Interviewer: The target is a helicase HerA barrel domain-containing protein from Candidatus Tectomicrobia: MEETEIGEVIGSSNTEFIAESSLLHNPPPFGSFIKVDGREPIYAVVINAYTHSLEPNRLAIAYHRSEQELRDEQPQIFELLKTKFEAVIIGHEQDGTIRHRLPPQPPRLHSFVHTCSPIEVRRLTSQLRFFRFLLAVEKAPRDELIAGVIRAAYTVRDGERSFLVHAGKELVRLIGDDYEMLSSILHRIQD

The starting design is a 64-residue minibinder: MDSIFDLLLEIYEDLLKEIKEIKKKIKGGDEDDKKKLKKLIKMAAIIFIIALEIAREMDEEDED

Modelled complex:
């Protein structure tokens, strides 16, 4: 069973990490479930991605050429570009069980990052208390993030409506009477 | 239509089931169960309000 390697950790803390994507312009999608390899994997959700140049003065130059033309004529330009993605940590393995709490140590630099398998997503989403970590994110719209995570899990769980009911209940429990936030998340799940 | 309205009603019904179950336990006077009941009722009320707002939006959409 192959897991898809999608990146390498280049910066980390107990709450989040940054990874370099294995593929230029093709990082894991916003809101997707990922893990950092190890004996006890660290689980996370993608919250941002961007592409930049390794050179000082870091913005790319406009060449006024198609991507294909540039790859044919000046392929070295693409060697300087890197795509990075950021993820919020939602839990980790401990003694064969997923714990929805921060790991005792940050992800180690240069650890490999993989997509979570459908089985791992089902395990991760059997309890939804990790939504509290998503609600703490400041770098991304929380309603889009949480709705996207729910849609991704719903798809992996083959459209189980009981999952949507469980998610809605957890959102009400965590958010309380913030009507606007709840309504926004719930509407975006339908999208 | 399997709309968000249908999902909200399913959530509401599930909360009502939990409320019924906890009410059976409260006859024993457990203070933790009374706190849980209050929380469930508040959650159900929030879901009901959102469902009403969604129902109003659906009526406004249809011009026929």

How does it sit?

Designer: Two binder helices lie against a mostly helical site. On the first, L7 and I11 cover the target's L164, V165 and G168, while E10 pairs with target R161, and D14 and E18 with target K169. The second runs past the target's V172, Y179 and H187. Every structure and outcome here comes from prediction, with no laboratory measurement behind it.

Interviewer: The first candidate is L7→W, at the binder leucine resting against target L164 and V165. What happens?

Designer: It is expected to reduce affinity. Tryptophan hydrogen-bonds to the L164 backbone and reaches target L186 and I189, but leaves V165. The ring may be too bulky to sit where leucine does.

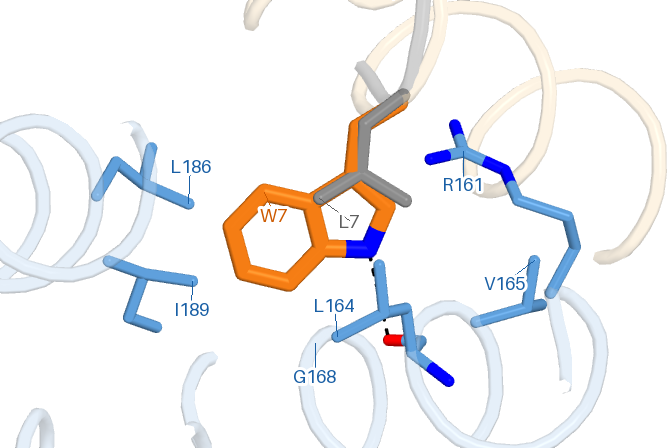
L7→W near target L164, V165, L186 and I189, with the old side chain gray, the new one orange and target residues blue. Throughout, dashed lines are the polar contacts of just the one model drawn; the text follows the consensus of the predictions, so the two can differ.

Interviewer: What about S3→L with I46→W? The loop serine grazes target Q190, and the second-helix isoleucine contacts target V172, G176 and D177.

Designer: The predicted effect is negative, and the binder has no reliable placement. Tryptophan might crowd the target's loop, but either edit could be responsible.

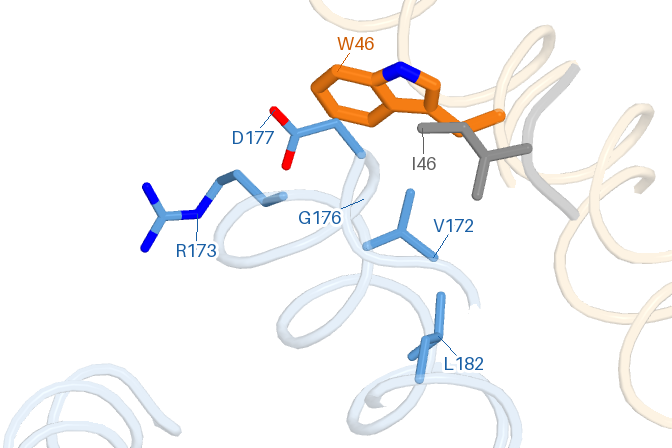
I46→W near target V172, G176 and D177.

Interviewer: D6→N removes a first-helix charge that only brushes target R161.

Designer: The score is essentially unchanged, so the parent sequence stays. Asparagine makes the same marginal contact, suggesting that this charge contributes little.

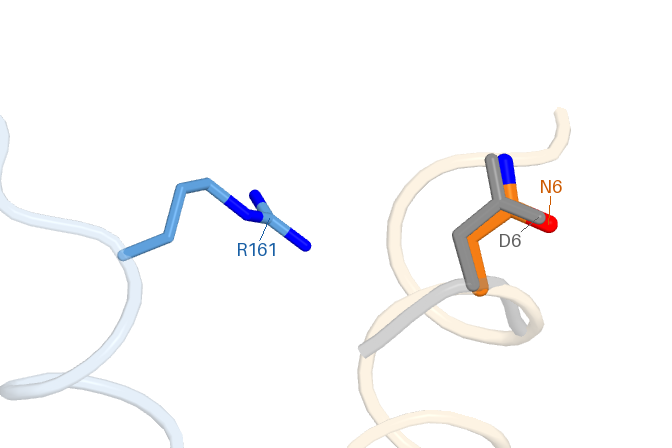
D6→N beside target R161.

Interviewer: And E18→Q, at a glutamate forming a salt bridge with target K169?

Designer: The modelled interaction gets weaker. Glutamine hydrogen-bonds to K169, and binder M43 also reaches that lysine, but these contacts probably cannot replace the charge pairing.

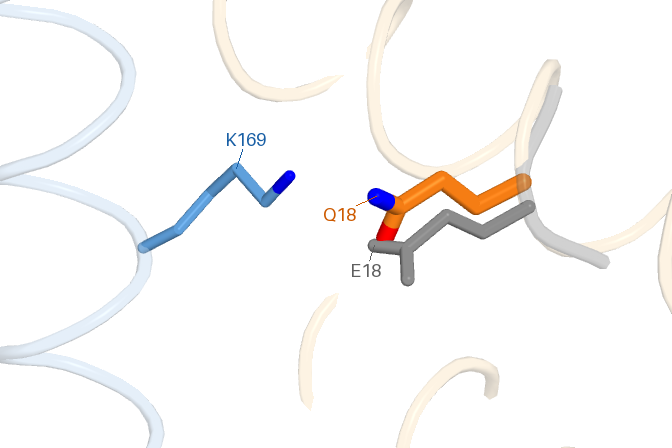
E18→Q beside target K169.

Interviewer: Next come L8→Y and D14→N. L8 skims target L186, while D14 lies against target V165 and K169 and pairs with the lysine's charge.

Designer: This candidate is far inferior by the score. Its position on the target is uncertain, so contacts cannot explain the drop, and neither edit is isolated.

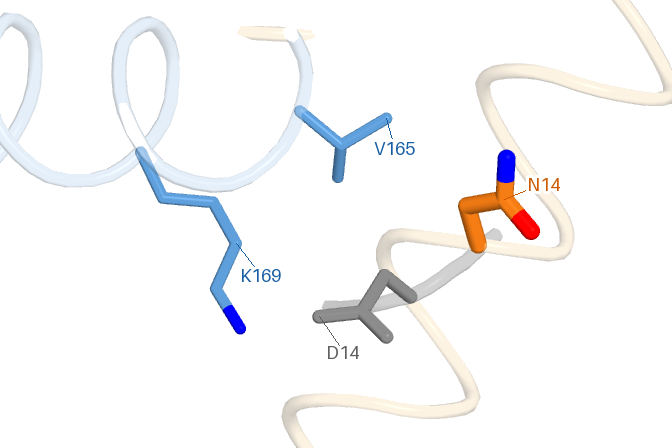
D14→N, overlaid on the parent sequence's pose, with target V165 and K169.

Interviewer: Suppose I11→L accompanies E18→Q. I11 sits on target V165 and G168, and E18 pairs with K169.

Designer: That is computed to be strongly unfavorable, with no dependable binding arrangement. Since E18→Q alone costs less, leucine at position 11 probably adds to the loss.

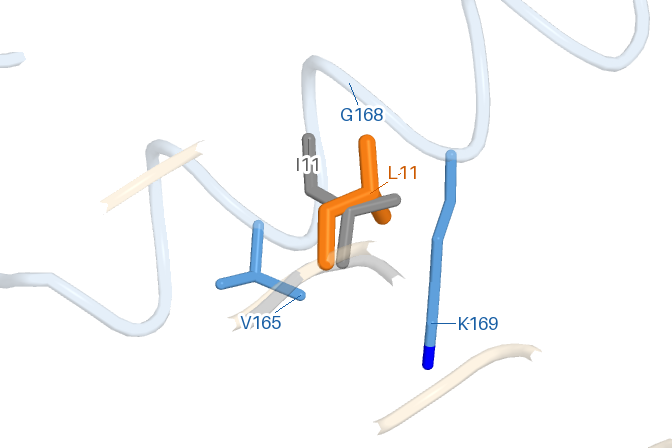
I11→L near target V165, G168 and K169.

Interviewer: Still on the starting design, what does D14→S do to the aspartate's contacts with target V165 and K169?

Designer: The edit is expected to enhance affinity, and it enters the parent sequence. Serine gives up V165 and the salt bridge, but touches K169 and hydrogen-bonds to it. A small polar group may fit better here, with E18 already supplying a countercharge.

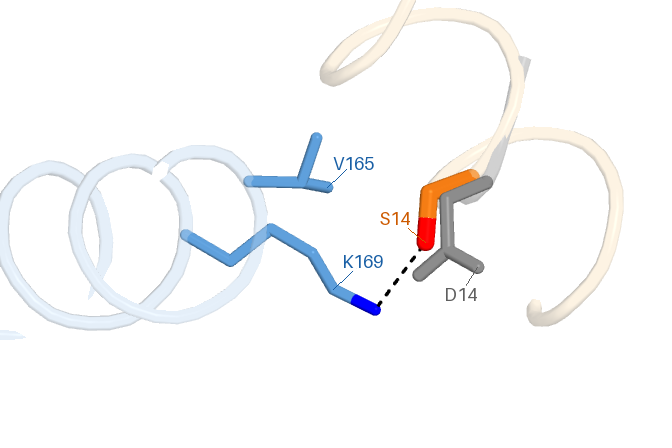
D14→S beside target V165 and K169.

Interviewer: E53→R reverses a second-helix charge that has no consistent target contact.

Designer: The predicted effect is positive, so R53 is carried forward too. It lies against target Y179, while binder M43 gains target K169 and binder I50 gains target S183. Arginine plausibly suits both the aromatic ring and the nearby acidic target residue E180.

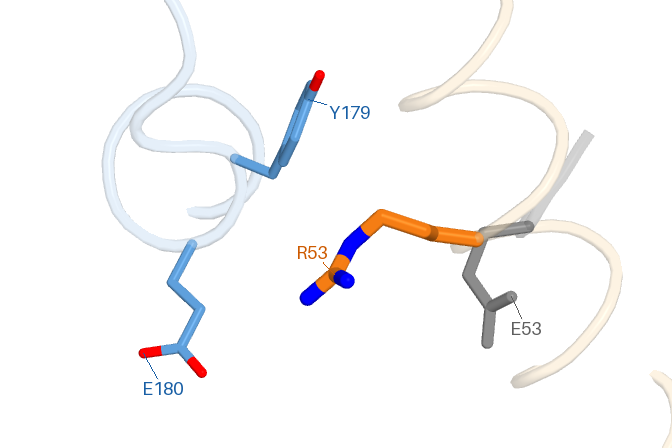
E53→R near target Y179 and E180.

Interviewer: How about I50→L with I54→Q? I50 contacts target Y179, L182 and S183, and I54 leans on target H187.

Designer: The modelled interaction gets stronger, and both join the parent sequence. L50 keeps Y179 and L182, and Q54 hydrogen-bonds to H187. Binder L8 and E10 settle against target L186 and R161 respectively, while the M43–K169 and R53–Y179 contacts disappear. A polar partner may suit the histidine, though the edits' contributions cannot be separated.

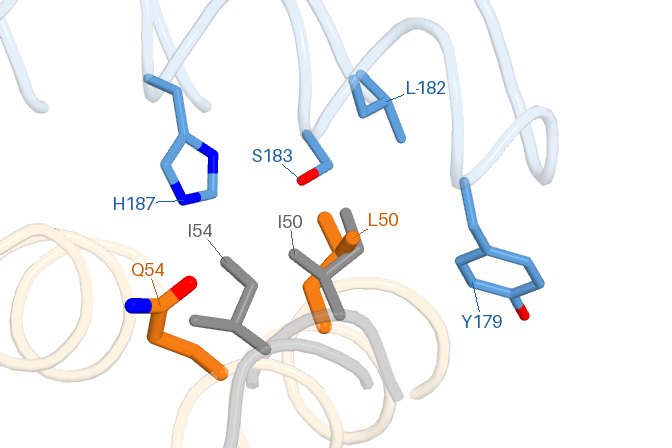
I50→L and I54→Q with target Y179, L182, S183 and H187.

Interviewer: I47→F puts a ring where isoleucine meets target V172.

Designer: It is inferior by the score. Phenylalanine keeps V172 and reaches target G168, but binder I11 loses G168, and the new packing by L8 and E10 goes. The ring may be nudging the first helix aside.

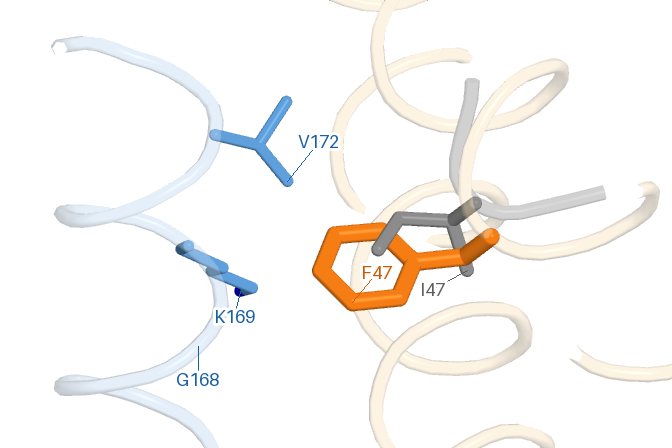
I47→F near target G168, K169 and V172.

Interviewer: What of E18→S, at the glutamate paired with target K169?

Designer: Affinity is expected to fall. Serine hardly reaches the lysine. Together with the glutamine result, this suggests that position 18 needs its negative charge.

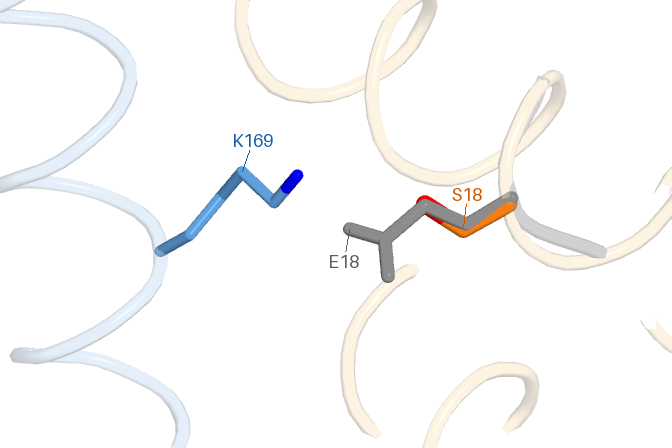
E18→S beside target K169.

Interviewer: Take E10→L with I11→L. E10 rests on target R161 and forms a salt bridge with it, and I11 covers V165 and G168.

Designer: The predicted effect is strongly negative. L10 only grazes R161 and V165. L11 keeps the isoleucine's partners and adds K169, while binder S14 stops lying against that lysine. The lost salt bridge and the altered branching could both contribute.

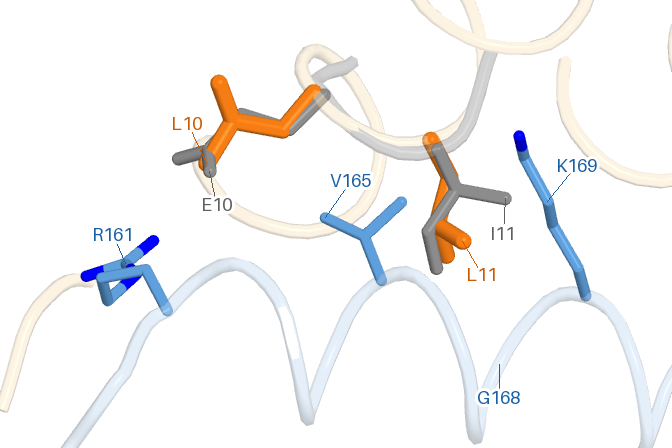
E10→L and I11→L with target R161, V165, G168 and K169.

Interviewer: And K39→M with I46→T? K39 lies against the likewise positive target R173, and I46 now touches target V172, G176, D177 and Y179.

Designer: The computed effect is neutral, and neither edit is kept. Methionine stays on R173, while threonine retains only V172 and Y179. Relief of repulsion might offset the lost loop contacts, or both changes might matter little.

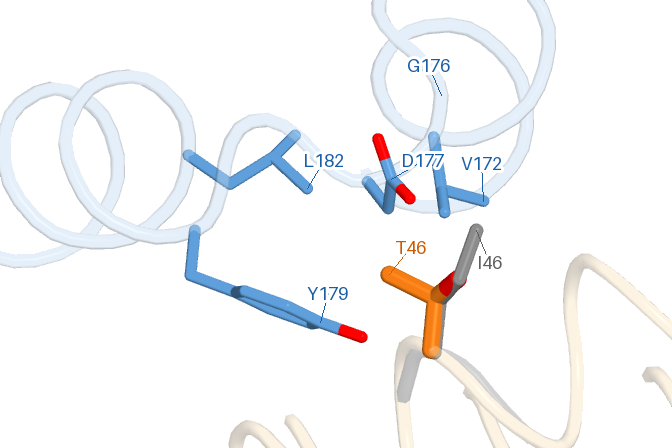
I46→T near target V172, G176, D177 and Y179.

Interviewer: L7→I moves the branch point of the side chain on target L164 and V165.

Designer: That is computed to be unfavorable. Isoleucine merely skims R161 and L164, although binder E57 gains a hydrogen bond to target H187. With tryptophan also inferior, the site seems to prefer leucine's particular shape.

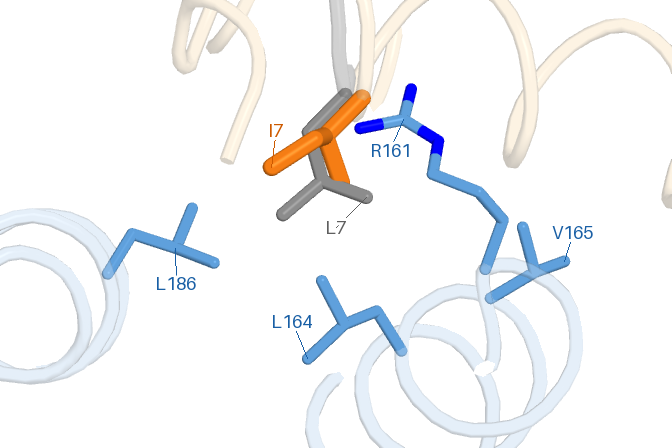
L7→I near target R161, L164 and V165.

Interviewer: What follows from E10→R, at the glutamate bridging to target R161?

Designer: The modelled interaction weakens. Two positive side chains now sit close together, so repulsion probably replaces attraction.

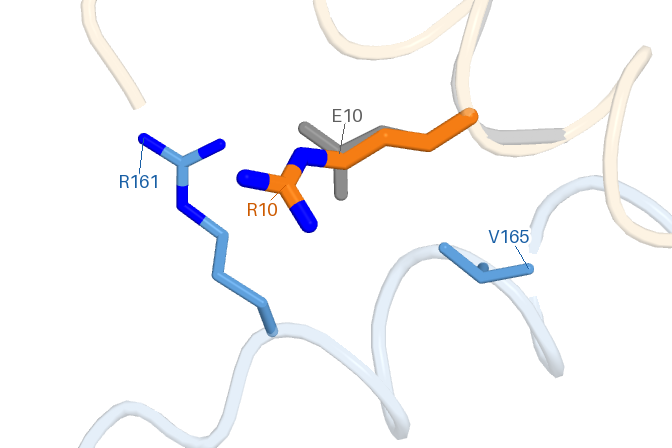
E10→R near target R161 and V165.

Interviewer: Consider I4→V with K42→R. I4 contacts target H187 and Q190, and K42 has no regular partner on the target.

Designer: The candidate is level with the parent sequence by the score and is not adopted. Valine keeps both contacts and adds target L186, while R42 just brushes target D177. Both edits preserve the chemistry, which may explain the tolerance.

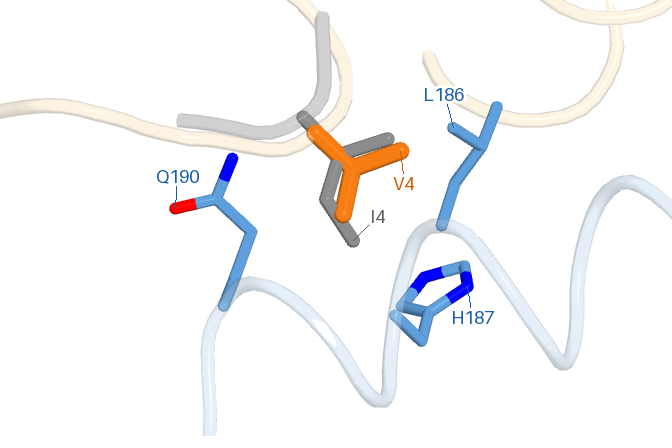
I4→V with target L186, H187 and Q190.

Interviewer: Which design is best overall?

Designer: The one carrying D14→S, I50→L, E53→R and I54→Q, which is far superior to the start by the score: MDSIFDLLLEIYESLLKEIKEIKKKIKGGDEDDKKKLKKLIKMAAIIFILALRQAREMDEEDED

Its interface is confidently predicted, and in it binder R53 forms a salt bridge with target E180.

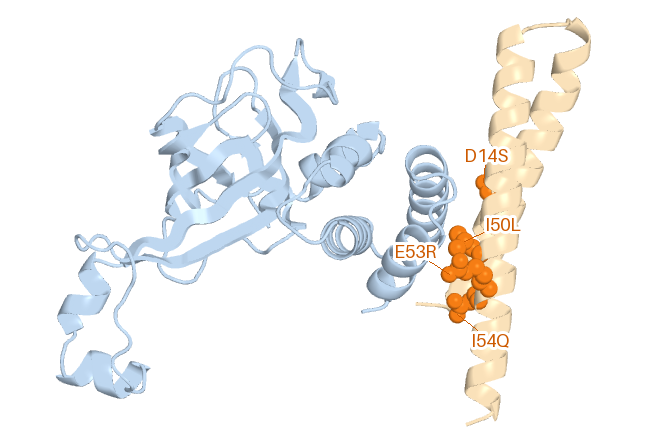
The final complex, with the target pale blue, the binder pale orange and the side chains that differ from the start as orange spheres.

Interviewer: What does this target want from a binder?

Designer: The predictions favor an aliphatic core of specific shapes: binder L7 on target L164 and V165, I11 over V165 and G168, and I47 on V172. Around it, they favor glutamates at binder positions 10 and 18 facing R161 and K169, a small serine at 14, and arginine at 53 near Y179 and E180. Leucine at 50, on Y179 and L182, and glutamine at 54, bonded to H187, are favored as a pair.

They disfavor aromatic rings at 7 and 47, isoleucine at 7, a positive charge at 10 and neutral replacements at 18. Leucine at 11 also looks best avoided, though that evidence comes only from paired edits.